# Editing an antibody Fv against quinol monooxygenase YgiN

The target is quinol monooxygenase YgiN from Alphaproteobacteria.

Target sequence: MPPVVRVSIIRCAPDRFADIRQMMIDADEVLRPGVEAMPGLLDFYAGDDETTSSLTNVSVWVDLESAKQLDHFQPMLDLGKEFVAKGATFERPVMNYTTLWQLQPVAKD

Starting Fv, numbered sequentially along each chain: VH: EVQLVESGGGLVQPGGSLRLSCAASEFTISNYAMSWVRQAPGKGLEWVSVIFPSGLTYYADSVKGRFTISRDSSKNTLYLQMNSLRAEDTAVYYCARQDRDVGFAYWGQGTLVTVSS VL: DIQMTQPPSPLFASVGDRVTITCRASQSIYIYLAWYQQKPGKAPKLLIYKASNLLSGVPSRFSGSGSETEFTLTISSLQPDDFATYYCQQQFLFPWTFGQGTKVEIK

Co-folded model of the target and the binder:
């Protein structure tokens, strides 16, 4: 089965960005233990872009069922409510992309 | 060196209120997750609450709705507001700095709270 | 809530003994387990984090192992300074919880 790329996007007003960014940094410690333990996880990134006042979680999973474990992960659901309370907006639905192709970078001489 | 000094403990009647303080030195308190951990006399350790740099908080079920963790960055001080106190809240209360990916590497000396008629 | 269970105290040992203290979690906590040492009248002292990582400044006779639900703190050769109570703690899910403690006493 090809891997699945899951993308969650969070937006906020520019004057809220610093606070939402700090909450995403704090989320690392809150979410890392549970997410890291999930079967089928291949990679996970949380990032931000100040120029668009947006943040993202991008994760890669062995299959769709594995990726959907995040739909039921209560610590993440609870934390999402805190993001909204601080002025964040989640783009819905959370996207789960089936990989069409991928490449391994070639080692350079 | 990093130091944490708790204060505000004492004797209080059931149903009463008390506010604990934890003064921090040699680091900025708002840059770290800060926790309260308590220990009833002759008993084990119990985690009570945490506040993260963003202001995000979590509480043990035994204290939810009664205790409030907070901080004052201008005084570099952590607080625990304890309301509706019960006999089972009797304990030494420690503040601890939570280091990312490590745990409670730095602790204060503790302050005793006694809840008794 | 995740319950952390340590065997009944006390554990009797002599200087020079290899001492093993176990800790069981009521559900998988992966590797998110810490060990603390506490002496009477003192605050706890962190020894081991993430099951097996020795905190800087802690003597190398201390080691930790385990994952998922079963964890072990080992003291390879007990020293007089090591008579204390040892607590495990999970940092996998809130609320974070400690074991009841295992007191190591002189035999």
């Amino acid at each position: 089965m090809p891997p699945v790329v899951r993308v969650s996007i969070i937006r906020c007003a520019p004057d809220r960005f610093a606070d939402i960014r700090q909450m995403m940094i704090d989320a690392d410690e809150v979410l890392r233990p549970g997410v890291e333990a999930m079967p089928g996880l291949l990679d996970f990134y949380a990032g931000d872009d100040e120029t668009t006042s947006s943040l993202t979680n991008v994760s890669v999973w062995v299959d769709l069922e594995s990726a959907k474990q995040l739909d039921h992960f209560q610590p993440m659901l609870d934390l999402g409510k805190e993001f909204v309370a601080k002025g964040a907006t989640f783009e819905r639905p959370v996207m789960n992309y089936t990989t069409l192709w991928q490449l391994q970078p070639v080692a350079k001489d | 060196e990093v130091q944490l000094v708790e204060s505000g403990g004492g004797l209080v009647q059931p149903g009463g209120s008390l506010r604990l303080s934890c003064a921090a030195s040699e680091f900025t308190i708002s840059n770290y997750a800060m926790s309260w951990v308590r220990q009833a006399p002759g008993k084990g350790l119990e985690w009570v609450s945490v506040i993260f740099p963003s202001g995000l908080t979590y509480y043990a079920d035994s204290v939810k709705g009664r205790f409030t963790i907070s901080r004052d960055s201008s005084k570099n001080t952590l607080y625990l507001q304890m309301n509706s106190l019960r006999a089972e809240d009797t304990a030494v209360y420690y503040c601890a700095r939570q280091d990312r990916d490590v745990g409670f590497a730095y602790w204060g000396q503790g302050t005793l709270v006694t809840v008794s008629s | 809530d995740i319950q952390m269970t340590q065997p009944p105290s006390p554990l009797f040992a002599s200087v020079g003994d290899r001492v093993t203290i176990t800790c069981r979690a009521s559900q998988s906590i992966y590797i998110y387990l810490a060990w603390y040492q506490q002496k009477p009248g003192k605050a706890p002292k962190l020894l081991i984090y993430k099951a097996s990582n020795l905190l800087s400044g802690v003597p190398s006779r201390f080691s930790g192992s385990g994952s998922e639900t079963e964890f072990t703190l080992t003291i390879s050769s007990l020293q007089p300074d090591d008579f204390a109570t040892y607590y495990c703690q999970q940092q996998f899910l809130f609320p974070w919880t400690f074991g009841q403690g295992t007191k190591v006493e002189i035999k």

All structures and binding effects here are computed predictions, not laboratory measurements.

## 1. H:P53T, H:Q98Y and L:F92T

The predicted outcome of H:P53T, H:Q98Y and L:F92T is a loss in binding relative to the starting baseline. (H: and L: mark the binder's heavy and light chains; unprefixed residues are the target's.)

H:Pro53 in CDR-H2 rests against Gln22 and Asp26, whereas threonine hydrogen-bonds to Glu29. H:Gln98 in CDR-H3 gives up its own Glu29 hydrogen bond on becoming tyrosine. L:Phe92 in CDR-L3 covers Pro33, Gly34 and Ala37, but threonine makes only a backbone bond to Gly34. The pose shifts, and the new polar contacts apparently fail to repay the lost packing.

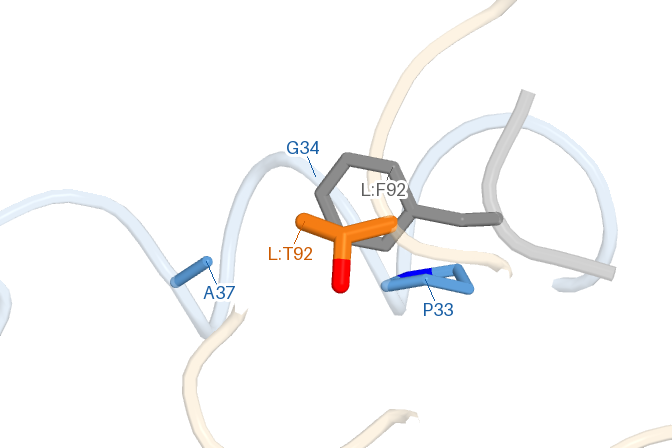
L:F92T beside Pro33, Gly34 and Ala37, with the old side chain gray, the new one orange and target residues blue. The close-ups each come from a single predicted structure, whose polar contacts are dashed; the description keeps to bonds found in a majority of the models.

## 2. H:A105V

As a result of H:A105V, predicted affinity holds about level. Neither side chain at this CDR-H3 position makes steady contact with the target. A backbone hydrogen bond appears between H:Asp101 and Glu29 without evident benefit, and the baseline keeps alanine.

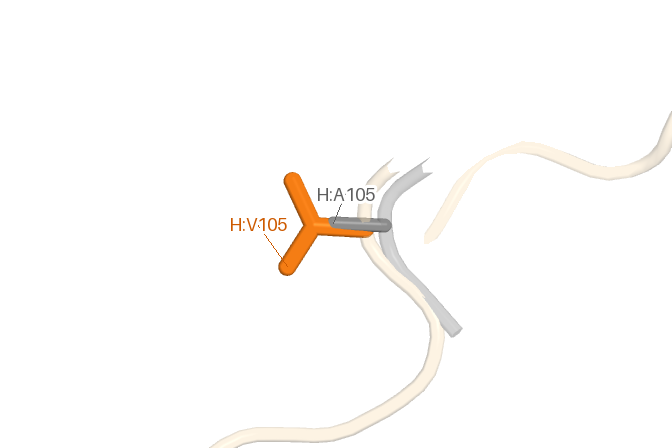
H:A105V, with no target residue close enough to draw.

## 3. H:F52Y, L:Y30H and L:Y32D

The variant with H:F52Y, L:Y30H and L:Y32D is predicted to bind far more weakly than the baseline. Tyrosine preserves the contacts of H:Phe52 with Asp26, Glu29 and Val30. In CDR-L1, histidine keeps the contact of L:Tyr30 with Ala37 but loses Glu36. L:Tyr32 lies against Pro33 and hydrogen-bonds to Glu36, while aspartate only grazes the proline. A negative charge near Glu36 is a plausible liability, though it is not tested alone.

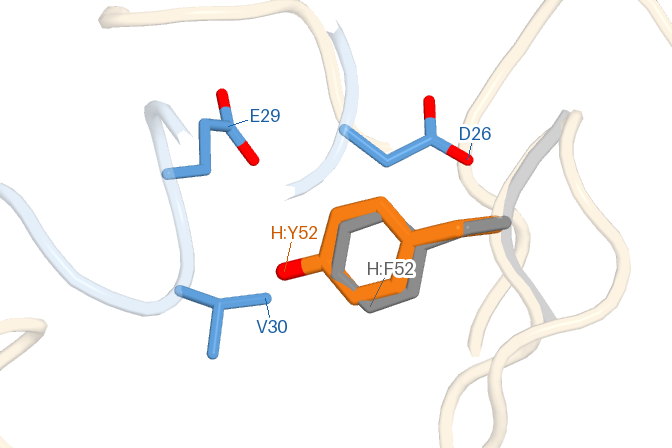
H:F52Y beside Asp26, Glu29 and Val30.

## 4. H:F52Q, H:D101V and L:Y32Q

Next come H:F52Q, H:D101V and L:Y32Q. Predicted verdict: a large loss. The variant cannot be placed reliably, so its contacts are unknown. H:Asp101 only brushes Glu29 and Arg32 in the baseline, making the removal of the rings at H:52 and L:32 the likelier cause.

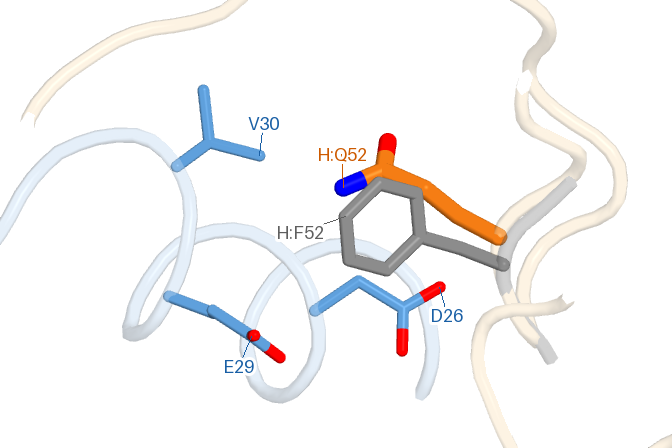
H:F52Q laid onto the baseline pose, beside Asp26, Glu29 and Val30.

## 5. L:W96R

If L:W96R is introduced, binding is expected to improve. The CDR-L3 tryptophan hardly reaches Glu29, whereas arginine forms a salt bridge with it. A long, positively charged side chain suits this carboxylate, and the new pairing probably explains the gain. This variant becomes the baseline.

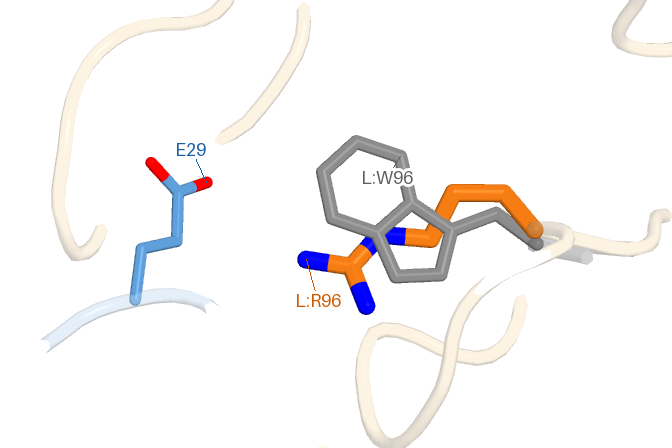
L:W96R beside Glu29.

## 6. L:Y32F

The computed outcome of L:Y32F is a large loss in binding. Phenylalanine still lies against Pro33, but without a hydroxyl it cannot hydrogen-bond to Glu36. Neighboring L:Tyr30 loses touch with Glu36 too. Since only the hydroxyl is removed, this is good evidence that the position needs a donor as well as a ring.

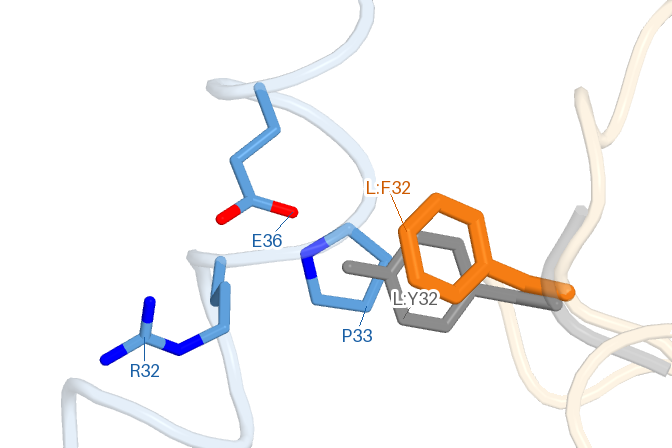
L:Y32F beside Arg32, Pro33 and Glu36.

## 7. H:S54K

As a result of H:S54K, predicted affinity falls sharply. H:Ser54 nestles against Gln22 and Met23, bonds to Asp26 through its hydroxyl, and makes backbone hydrogen bonds to Asp26 and Lys86. Lysine lies along Gln22, Ile25 and Asp26, but of those bonds it keeps only the backbone link to Asp26. No salt bridge forms, so a nearby acid does not guarantee that positive charge helps.

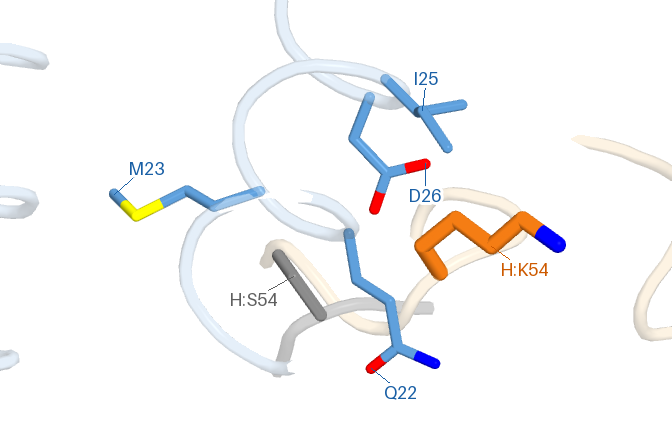
H:S54K beside Gln22, Met23, Ile25 and Asp26.

## 8. H:S54Y, H:Y58F and L:Y30N

The variant carrying H:S54Y, H:Y58F and L:Y30N has far weaker modelled binding than the baseline. Like lysine, H:Tyr54 loses the side-chain bond to Asp26 and the link to Lys86. The loop's contacts rearrange, with H:Leu56 leaving Glu82 and meeting Asp26. H:Phe58 retains the Val30 contact, while L:Asn30 keeps Ala37 but loses Glu36. Bulk at H:54 is a reasonable suspect, although the other edits may contribute.

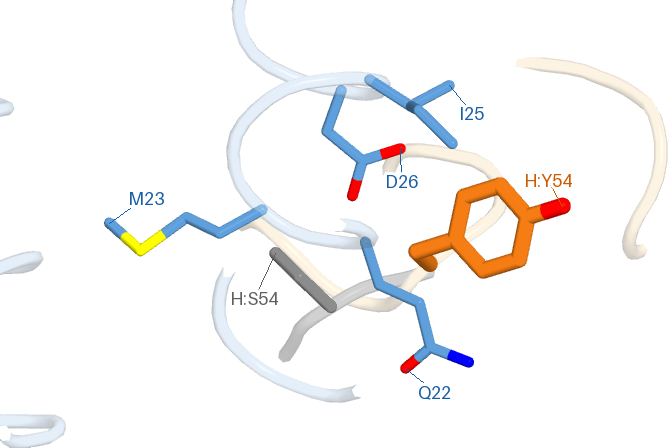
H:S54Y beside Gln22, Met23, Ile25 and Asp26.

## 9. H:F52G, H:D101Y and L:R96H

Consider H:F52G, H:D101Y and L:R96H. Predicted verdict: a large loss. No dependable pose emerges. Glycine removes the ring spanning Asp26, Glu29 and Val30, and histidine, shorter and mostly neutral, is a poor substitute for the arginine paired with Glu29. Tyrosine adds bulk where H:Asp101 skims Arg32. Any of these could matter.

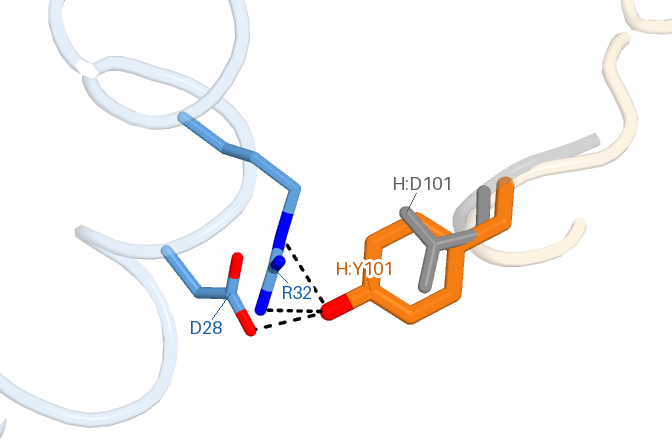
H:D101Y beside Asp28 and Arg32.

## 10. H:F52Y, H:P53G and H:R100M

If H:F52Y, H:P53G and H:R100M are introduced, binding is expected to weaken greatly. H:Tyr52 keeps its packing and adds a hydrogen bond to Glu29, but the L:Arg96 salt bridge to that residue disappears. Glycine withdraws most of proline's contact with Gln22 and Asp26. Methionine still touches Asp28 but cannot reproduce the salt bridge of H:Arg100. The lost charge pairs probably outweigh the new bond.

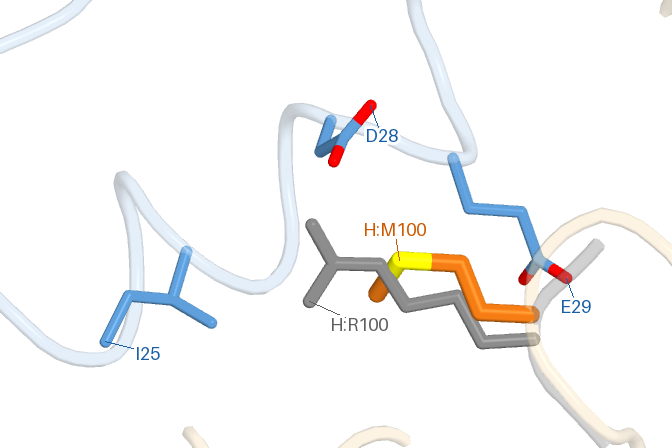
H:R100M beside Ile25, Asp28 and Glu29.

## 11. H:L56I, L:F92H and L:F94I

The predicted outcome of H:L56I, L:F92H and L:F94I is a large loss, with no trustworthy pose. In the baseline, H:Leu56 meets Met23, Leu79 and Glu82, L:Phe92 covers Pro33, Gly34 and Ala37, and L:Phe94 rests on Val30. These largely nonpolar contacts may tolerate changes in shape or polarity poorly, but the edits cannot be separated.

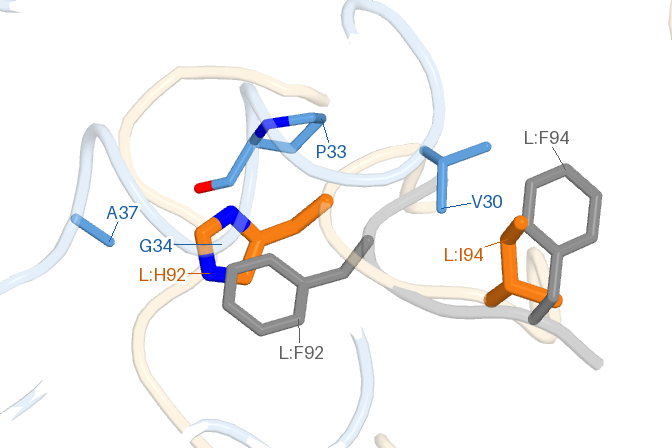
L:F92H and L:F94I beside Val30, Pro33, Gly34 and Ala37.

## 12. H:P53Y

As a result of H:P53Y, computed affinity drops steeply. Tyrosine keeps proline's contacts with Gln22 and Asp26 and adds a backbone bond to Asp26. Elsewhere, however, H:Ser54 loses its bond to Lys86 and L:Arg96 its salt bridge to Glu29. Proline may hold CDR-H2 in a shape that seats the whole interface, which would also fit the threonine and glycine variants.

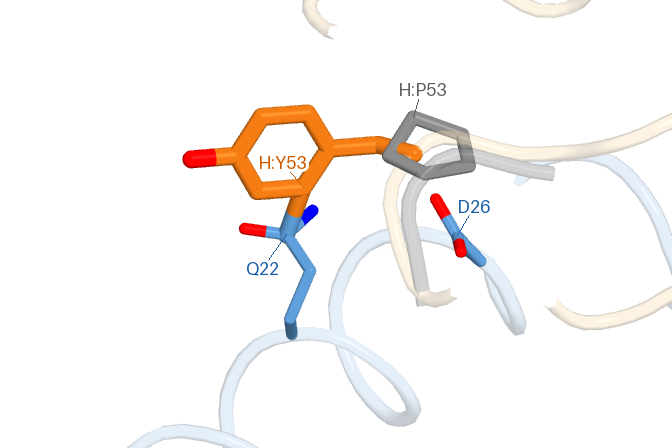
H:P53Y beside Gln22 and Asp26.

## 13. L:L93P

The L:L93P variant is predicted to bind much more weakly than the baseline. Leucine only grazes Pro75, and proline makes no steady contact, a difference too small to explain the result. However, adjacent L:Phe94 loses Val30, suggesting that proline's constrained backbone distorts CDR-L3.

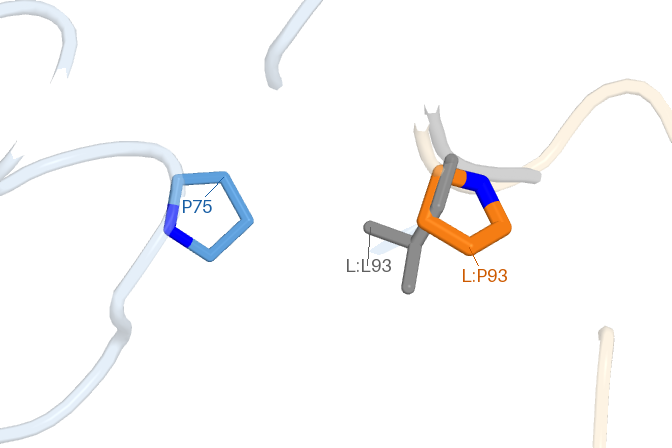
L:L93P beside Pro75.

## 14. H:S54R

Now take H:S54R. Predicted verdict: a large loss. The model finds no convincing pose in which to compare contacts. Together with lysine and tyrosine, arginine suggests that large side chains cannot reproduce serine's close fit against Gln22, Met23 and Asp26.

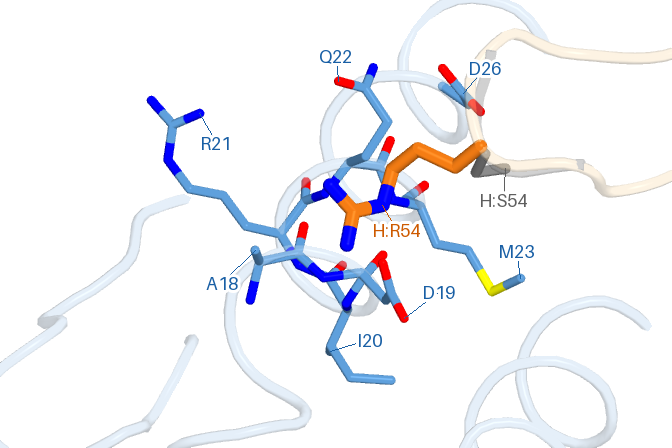
H:S54R laid onto the baseline pose, beside target residues Ala18 through Met23 and Asp26.

## 15. H:D99E, H:D101G and L:Y30S

If H:D99E, H:D101G and L:Y30S are introduced, binding is expected to improve. Neither acid at H:99 contacts the target steadily. H:Asp101 only skims Arg32, whereas glycine makes a backbone hydrogen bond to Glu29. L:Ser30 gives up tyrosine's packing against Glu36 and scarcely reaches Ala37.

Removing a negative charge near the acidic target surface may help. The new bond alone is a doubtful explanation, since a similar one brings no gain in variant 2. No edit can be credited individually, and all are carried forward.

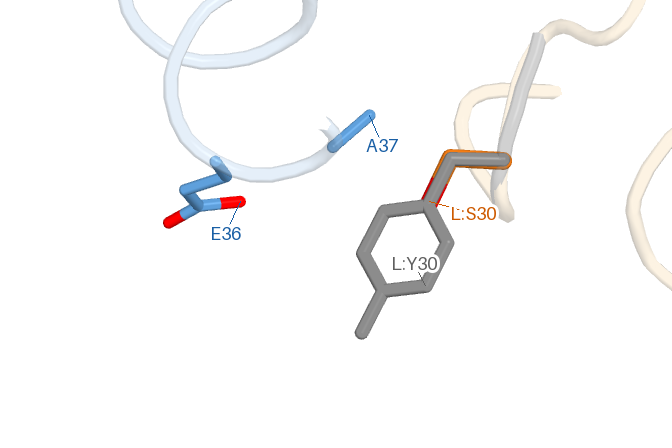
L:Y30S beside Glu36 and Ala37.

## The resulting design

Variant 15 is the best overall, combining L:W96R, H:D99E, H:D101G and L:Y30S. It is predicted to bind far better than the starting Fv, with a confidently modelled interface.

Final sequence: VH: EVQLVESGGGLVQPGGSLRLSCAASEFTISNYAMSWVRQAPGKGLEWVSVIFPSGLTYYADSVKGRFTISRDSSKNTLYLQMNSLRAEDTAVYYCARQERGVGFAYWGQGTLVTVSS VL: DIQMTQPPSPLFASVGDRVTITCRASQSISIYLAWYQQKPGKAPKLLIYKASNLLSGVPSRFSGSGSETEFTLTISSLQPDDFATYYCQQQFLFPRTFGQGTKVEIK

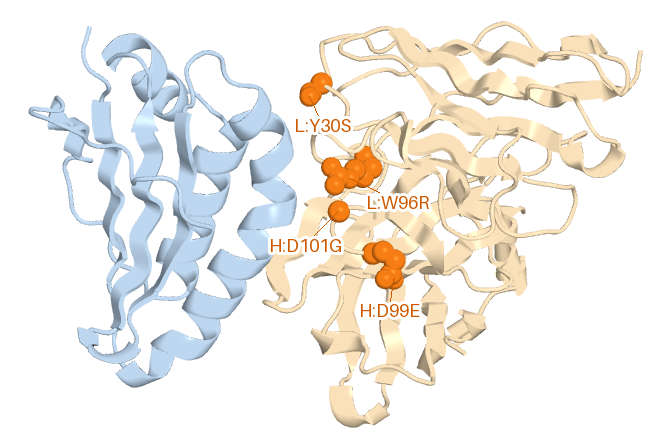
The final complex, with the target pale blue, the binder pale orange and side chains that differ from the start as orange spheres.

## What this target wants

The predictions favor polar partners for the acids on this helical surface. Glu29 pairs with L:Arg96 and hydrogen-bonds to H:Gln98 and the H:Gly101 backbone. Asp28 pairs with H:Arg100, Asp26 with the small hydroxyl side chain of H:Ser54, and Glu36 with the hydroxyl of L:Tyr32.

They also favor keeping nonpolar cover: H:Phe52, H:Tyr58 and L:Phe94 around Val30, L:Phe92 over Pro33 to Ala37, and H:Leu56 against Leu79. Support for these comes mainly from contacts and combined edits. The ring at L:30 appears dispensable, at least alongside the CDR-H3 edits.

The predictions argue against bulk at H:54, replacing H:Pro53, putting proline at L:93 and removing the L:Tyr32 hydroxyl.